Interviewer: The target is bacterial L-rhamnose mutarotase: MERVASIMYLYPGNKEEYKKRHDELWPEMKEALKAHGAANYSIFLDEKTDTLFAYVEVEDKAIYDKIAETEICQKWWKYMAPIMKSNPNNSPVAVDLKEVFYLA

The starting nanobody, numbered sequentially along its chain, is: QVQLQESGGGLVQAGGSLRLSCVASGRTFSDDQTVWFRQAPGKERKFVAAITGGSTGYAESVKGRFTISRDNAKNTVHLQMNSLKPEDTAVYYCHSFDTETRIDYWGKGTQVTVSS

Predicted complex (target, then binder):
């Protein structure tokens, strides 16, 4: 399992909407995450800065990254893009974080 | 140099309409996300509407009244504001984010005042 962490950027005023959309995560999107080896997926919000911190454990990062090619992921991105900082292909703007400490 | 310039603000009676424009220079809007924010006196800047490629999104308070659109030929993003209410009174800002350089660009804002 690889541990993957990143930050993303929520637009102000969208905290409740972001949580609601994830509480109602589409079943097909959930299945796509599992099929690409994702587990223990958490997203944390710093409410002062509207910064999102995502953490996920993946079996193989290269396989996980292929989720971007799926139709369901592209639809999910399009759905989410208006409330968060997004790339031209609707994926969230993200900064990969380096792991600097791990305690099992 | 990237610059964003808003125009189209002003004083309007409740129920009226305004059309805001944001023109970019030094960078094309093309497929990049463009966002309108607004800021009322003494309050935080709040999301109003966004366009990313062909996808649009709106704050709940403006859905059905505001429409965001892009004119790539003129490198311009518009915000059509209909059925304006006094609570829409704010300075409206255009925002663009360059995903390659990770630089946020903001216009200087345009004042919208809606009288009751």
């Amino acid at each position: 399992m690889e541990r993957v962490a990143s930050i993303m950027y929520l637009y102000p005023g969208n905290k409740e909407e972001y949580k609601k959309r994830h509480d109602e995560l589409w079943p097909e999107m959930k299945e796509a995450l599992k099929a690409h080896g994702a587990a223990n997926y958490s997203i944390f919000l710093d409410e002062k800065t509207d910064t999102l911190f995502a953490y996920v454990e993946v079996e193989d990062k290269a396989i996980y990254d292929k989720i971007a090619e799926t139709e369901i992921c592209q639809k999910w991105w399009k759905y989410m893009a208006p409330i968060m900082k997004s790339n031209p292909n609707n994926s969230p703007v993200a900064v990969d974080l380096k792991e600097v400490f791990y305690l099992a | 140099q990237v610059q964003l310039q808003e125009s189209g603000g002003g004083l309007v009676q409740a129920g009226g309409s305004l059309r805001l424009s944001c023109v970019a220079s030094g960078r094309t809007f093309s497929d990049d996300q463009t966002v309108w924010f607004r800021q009322a006196p003494g309050k935080e800047r709040k999301f109003v509407a966004a366009i990313t490629g062909g996808s649009t999104g709106y704050a709940e308070s403006v859905k059905g009244r505001f429409t965001i659109s892009r004119d790539n030929a003129k490198n311009t993003v518009h915000l059509q504001m209909n059925s304006l209410k006094p609570e829409d009174t704010a300075v409206y800002y255009c925002h663009s984010f360059d995903t390659e350089t990770r630089i946020d660009y903001w216009g200087k804002g345009t004042q919208v005042t809606v009288s009751s």

All structures and binding effects here are computed, not measured.

What happens with p.Thr52Asn + p.Ser55Ala in the binder's CDR2?

Designer: Thr52 only grazes the target, around Asn87, Pro88 and Asn90, while Ser55 rests against target Lys78. Predicted binding is stronger, and this variant becomes the running best. Asn52 hydrogen-bonds to the target's Asn87 backbone and to Asn90, and Ala55 keeps the Lys78 contact. An amide can both donate and accept hydrogen bonds, which plausibly suits this polar loop, though either edit could contribute.

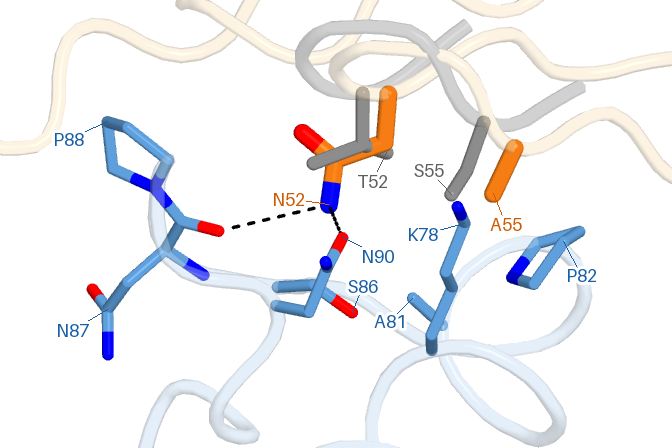
The p.Thr52Asn + p.Ser55Ala edits, with old side chains gray, new ones orange, and target residues including Lys78, Asn87 and Asn90 blue. In every panel, a dashed line is a polar contact in that particular model; the text follows the consensus of the predictions, so the two can differ.

Interviewer: What about p.Asn52Ser + p.Thr56Arg?

Designer: Asn52 makes those hydrogen bonds, and Thr56, also in CDR2, brushes target Pro82. Computed binding goes down. Ser52 only skims the loop, Arg56 gets no better hold on Pro82, and binder Asp31 loses its contact with target Pro88. Serine may be too short to replace the amide, but the arginine could share the blame.

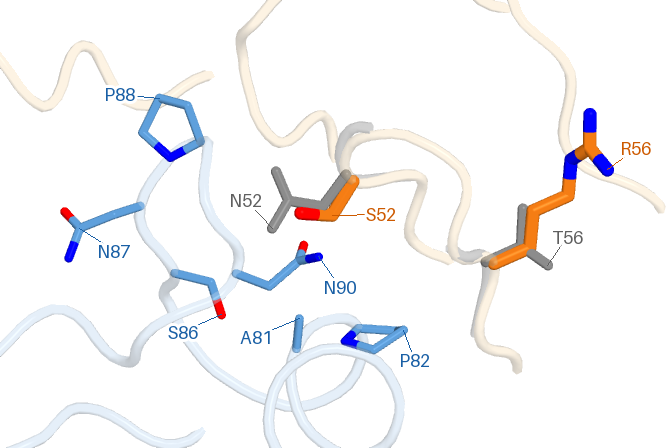
The p.Asn52Ser + p.Thr56Arg edits with target Pro82, Asn87, Pro88 and Asn90.

Interviewer: And p.Phe97Trp, in CDR3?

Designer: Phe97 lies against target Lys85 and Val93. By the model, the variant is far less likely to bind than the running best. It has no reliable placement on the target, so I can only infer that the larger ring is hard to accommodate.

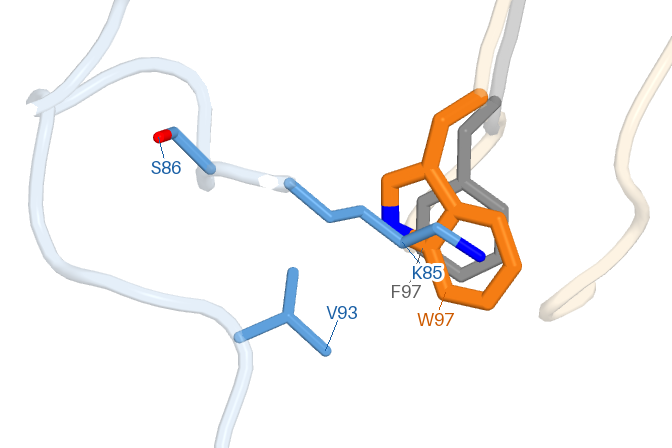
The p.Phe97Trp edit with target Lys85, Ser86 and Val93.

Interviewer: How does p.Gly53Asn + p.Thr56Ile fare?

Designer: In CDR2, Gly53 has no lasting target contact, and Thr56 just reaches target Pro82. The modelled interface improves, so both edits join the running best. Asn53 hydrogen-bonds to the backbone of target Pro88, while Ile56 still touches Pro82 only lightly. A further grip on the loop may help, but this pair doesn't separate the edits.

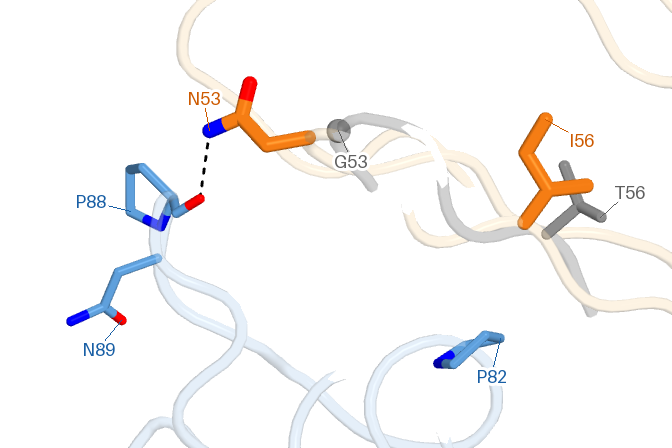
The p.Gly53Asn + p.Thr56Ile edits with target Pro82, Pro88 and Asn89.

Interviewer: What does p.Thr34Met do?

Designer: Thr34 sits in CDR1 without consistently touching the target. Predicted binding is much stronger, and the edit is carried forward. Met34 makes no persistent contact either, so contacts don't explain the gain. Perhaps it packs within the nanobody and steadies its neighbours Gln33 and Val35, which both meet target Tyr11.

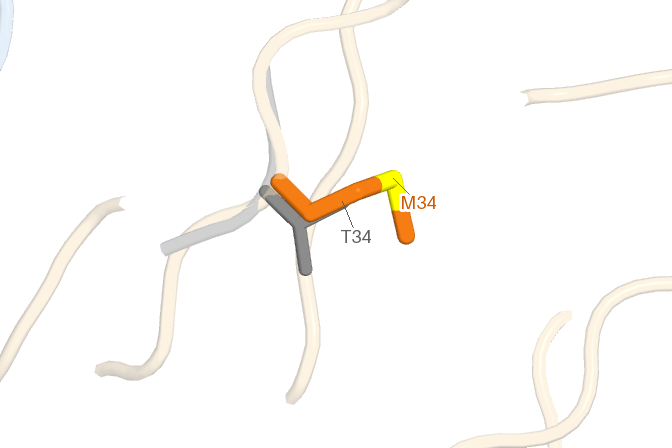
The p.Thr34Met edit, with no target residue near enough to draw.

Interviewer: Take p.Asn52Trp + p.Asp104Tyr.

Designer: Asn52 bonds to target Asn87 and Asn90, and Asp104 in CDR3 forms a salt bridge with target Lys85. The predicted effect is strongly negative, and the model finds no dependable arrangement for the complex. Each edit replaces a compact polar partner with a bulky aromatic ring, so either could be responsible.

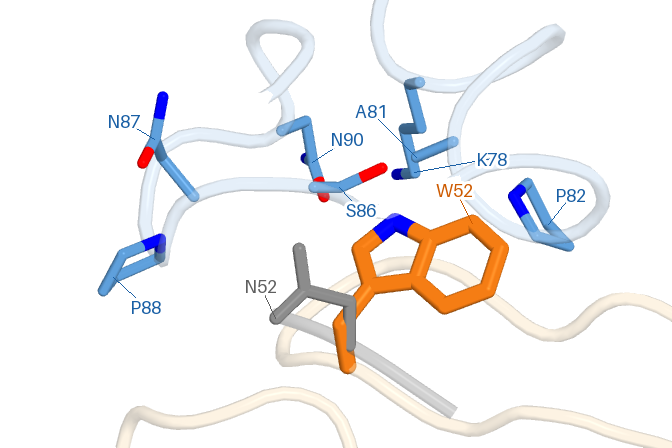
The p.Asn52Trp edit, laid onto the earlier design's pose, with target Asn87, Pro88 and Asn90.

Interviewer: What about p.Phe97Leu?

Designer: The Phe97 ring spans target Lys85 and Val93. With leucine, predicted binding is weaker. Leu97 keeps Lys85 but loses Val93, and binder Thr99 comes away from target Asn87. Taken with the tryptophan result, this suggests that hydrophobicity alone is insufficient, and that phenylalanine's size and flat shape matter.

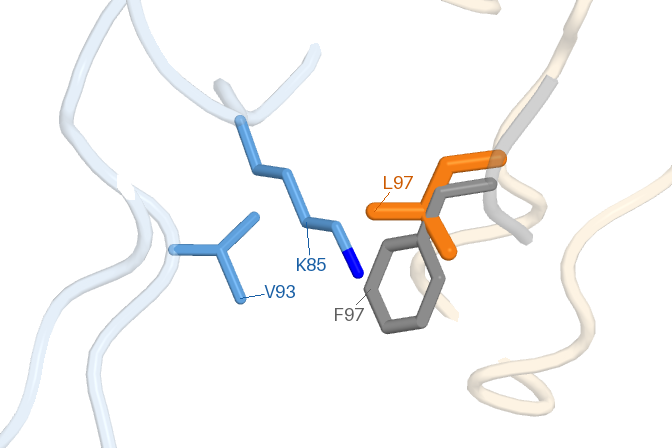
The p.Phe97Leu edit with target Lys85 and Val93.

Interviewer: And p.Ile56Met + p.Thr99Arg?

Designer: Ile56 grazes target Pro82, and Thr99 in CDR3 leans on target Asn87. The modelled interface deteriorates sharply. Met56 remains a glancing contact, and Arg99 reaches both Asn87 and Pro88. However, the running best has hydrogen bonds from its Asn53 backbone to target Asn90 and from its Gly54 backbone to target Lys78, and these disappear. One or both edits may unsettle CDR2, outweighing the added contact.

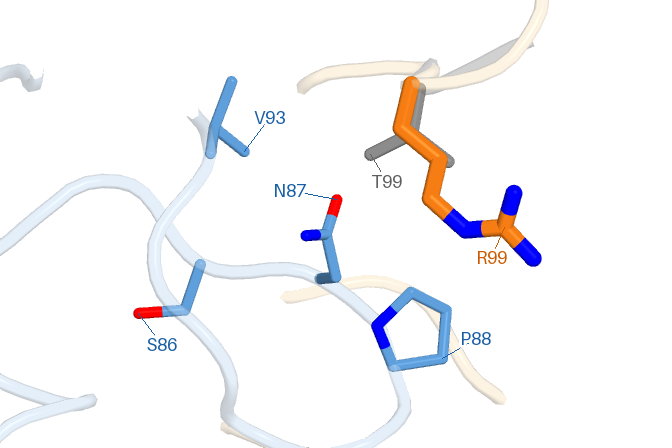
The p.Thr99Arg edit with target Ser86, Asn87, Pro88 and Val93.

Interviewer: What comes of p.Asn53Gly + p.Ala55Val?

Designer: Asn53 bonds to target Pro88 and Asn90, and Ala55 now sits against target Lys78 and Pro82. Computed binding goes down. Gly53 loses its hold, while Val55 keeps the same partners. Binder Phe37 gains target Pro12, but binder Gln33 stops packing against target Ser86, and the Gly54 bond to Lys78 goes. The missing amide or the extra bulk beside the target's helix could explain the decline.

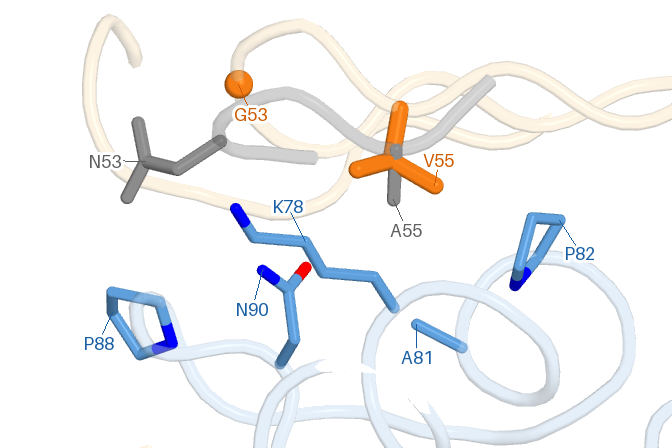
The p.Asn53Gly + p.Ala55Val edits with target Lys78, Pro82, Pro88 and Asn90.

Interviewer: How about p.Asn53Tyr + p.Phe97His?

Designer: Asn53 holds the target's Pro88 and Asn90, and Phe97 covers its Lys85 and Val93. Predicted binding is much weaker. Tyr53 keeps only the backbone bond to Asn90, His97 keeps only Lys85, and binder Asp31 leaves Pro88. Like leucine, the smaller, more polar histidine misses Val93, although the lost amide at position 53 may matter as much.

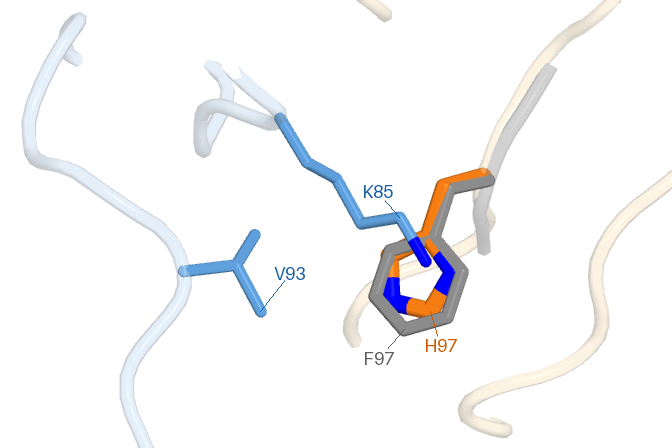
The p.Phe97His edit with target Lys85 and Val93.

Interviewer: What happens with p.Ile56Thr alone?

Designer: This restores the starting residue where isoleucine just brushes target Pro82. Computed binding goes down steeply, so Ile56 matters in the running best. Thr56 brushes Pro82 too, and binder Gln33 loses its packing against target Ser86, a small change for so large an effect. Both side chains branch near the backbone, so isoleucine's extra nonpolar bulk may be what supports CDR2.

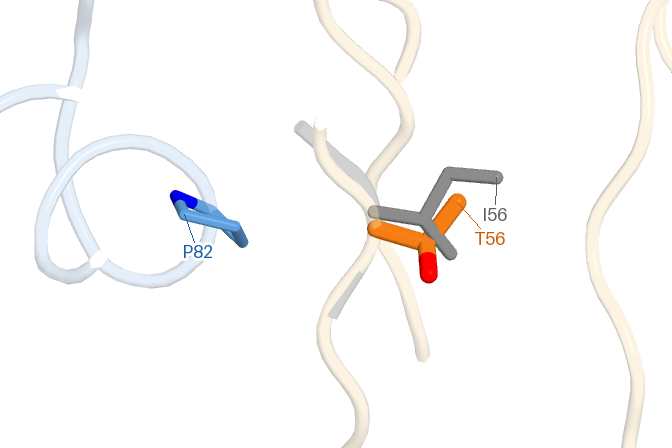
The p.Ile56Thr edit with target Pro82.

Interviewer: Consider p.Asp31Trp + p.Ala50Tyr.

Designer: Asp31 in CDR1 rests on target Pro88, and Ala50 in CDR2 on target Pro82. The model makes this variant far less likely to bind and cannot place it with confidence. Aromatic rings often stack well on proline, but here one or both may lack room.

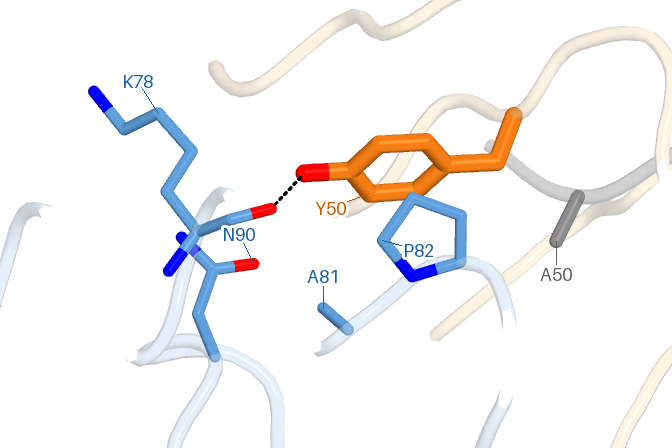
The p.Ala50Tyr edit with target Lys78, Ala81, Pro82 and Asn90.

Interviewer: And p.Ala50Val?

Designer: Ala50 meets target Pro82 with only a methyl for a side chain. The predicted effect is strongly negative. Val50 still meets Pro82 and binder Phe37 gains target Pro12, but binder Ala55 loses both Lys78 and Pro82. Even modest extra bulk seems to prop CDR2 away from the target's helix, which would also fit the tyrosine variant.

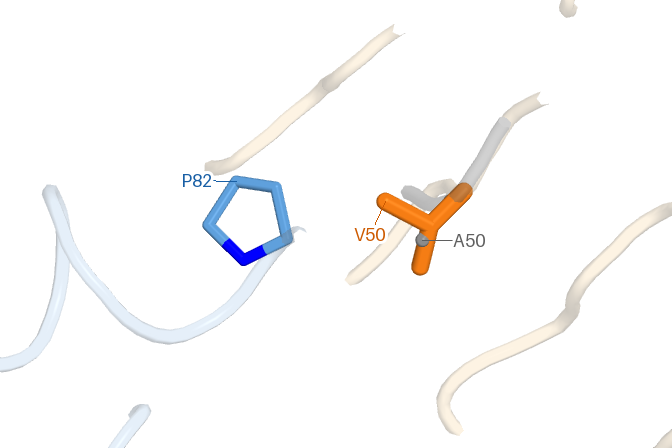
The p.Ala50Val edit with target Pro82.

Interviewer: What about p.Ile56Thr + p.Thr99Ser?

Designer: Ile56 skims target Pro82, and Thr99 lies against target Asn87. Predicted binding is far weaker. Thr56 keeps the light touch, while Ser99, lacking threonine's methyl, only grazes Asn87 and Pro88. Since p.Ile56Thr causes a large drop by itself, this says little about serine.

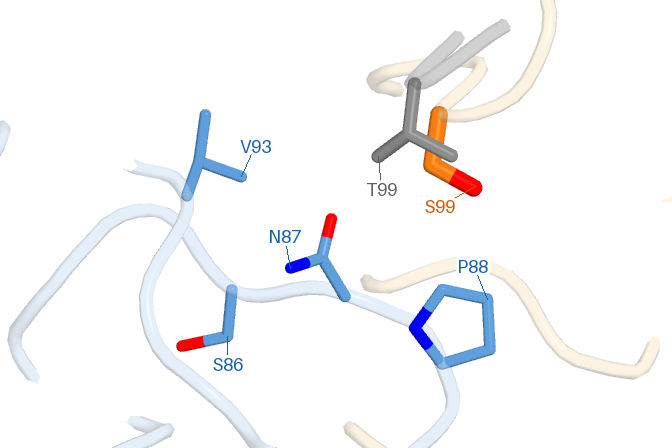
The p.Thr99Ser edit with target Ser86, Asn87, Pro88 and Val93.

Interviewer: How does p.Gly54Asp compare?

Designer: Gly54 in CDR2 hydrogen-bonds through its backbone to target Lys78. Computed binding is about unchanged, and the running best keeps glycine. Asp54 forms a salt bridge with Lys78, but binder Asp31 loses target Pro88, and the binder's Asn53 backbone loses target Asn90. Those losses may cancel the benefit of pairing the charges.

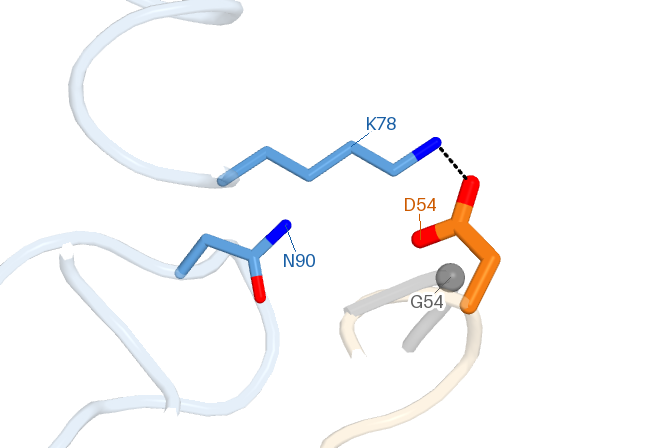
The p.Gly54Asp edit with target Lys78 and Asn90.

Interviewer: What does p.His95Arg do?

Designer: His95 in CDR3 has a marginal contact with target Tyr11. The modelled interface deteriorates greatly. Arg95 hydrogen-bonds to Tyr11 but brings a positive charge close to target Lys85, and binder Gly54 loses its bond to target Lys78. Repulsion probably costs more than the new hydrogen bond supplies.

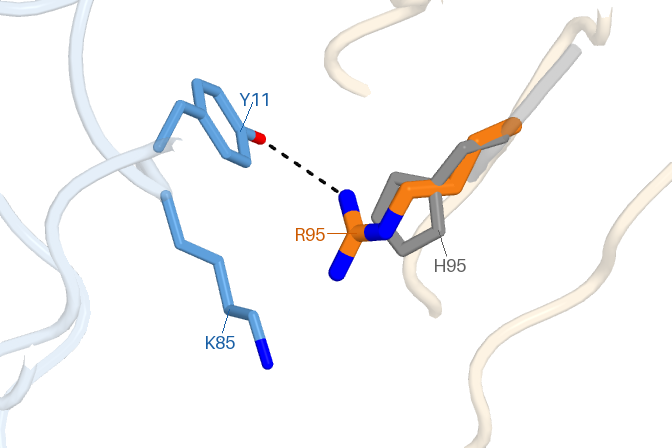
The p.His95Arg edit with target Tyr11 and Lys85.

Interviewer: And p.Asp104Gly?

Designer: Asp104 pairs its negative charge with target Lys85. Computed binding goes down sharply. Gly104 has no stable target contact, although binder Phe37 gains target Pro12. Losing the salt bridge is the likeliest cause, and glycine may also loosen CDR3.

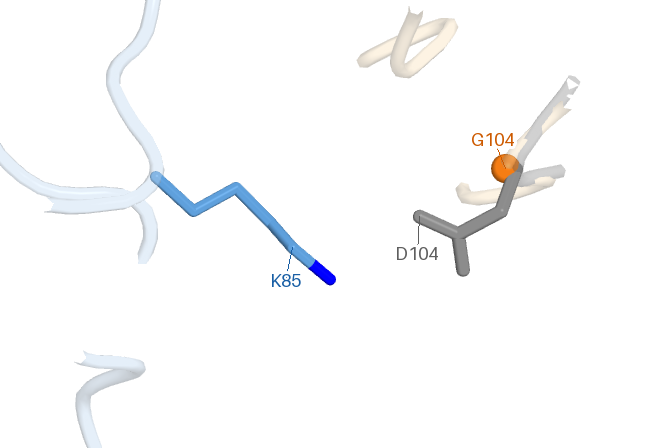
The p.Asp104Gly edit with target Lys85.

Interviewer: Which design is best overall?

Designer: It carries p.Thr34Met + p.Thr52Asn + p.Gly53Asn + p.Ser55Ala + p.Thr56Ile. Its interface is modelled with confidence, and its predicted binding is much stronger than the starting nanobody's. The sequence is: QVQLQESGGGLVQAGGSLRLSCVASGRTFSDDQMVWFRQAPGKERKFVAAINNGAIGYAESVKGRFTISRDNAKNTVHLQMNSLKPEDTAVYYCHSFDTETRIDYWGKGTQVTVSS

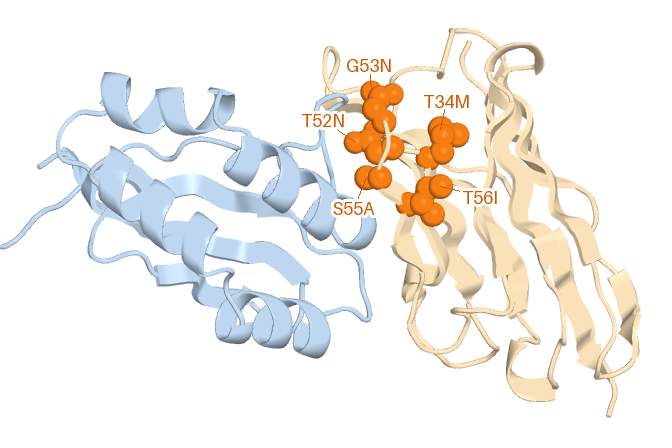
The whole final complex, with the target pale blue, the binder pale orange, and side chains that differ from the start as orange spheres.

Interviewer: What does this target want from a binder?

Designer: The predictions favor compact hydrogen-bonding partners for the target's Asn87 to Asn90 loop, supplied by binder Asn52 and Asn53, though neither is tested alone. Against the target's helix at Lys78 and Pro82, they favor small residues, most clearly binder Ala50, with Gly54 and Ala55 alongside. Target Lys85 is best served by the negative charge of Asp104 and the ring of Phe97, which also reaches target Val93.

Binder Gln33, Val35, Phe37 and Phe47 gather around target Tyr11, with Gln33 also bonding to the target's backbone, but no variant tests them. Binder Asp31 and Thr99 add packing on target Pro88 and Asn87. The predictions also strongly favor nonpolar Met34 and Ile56 over threonine, despite little or no direct contact.

They disfavor extra bulk at binder position 50, a larger or smaller replacement for Phe97, a positive charge near target Lys85, and removal of the acid that pairs with it. A new contact tends not to improve predicted binding when existing ones are lost along the way.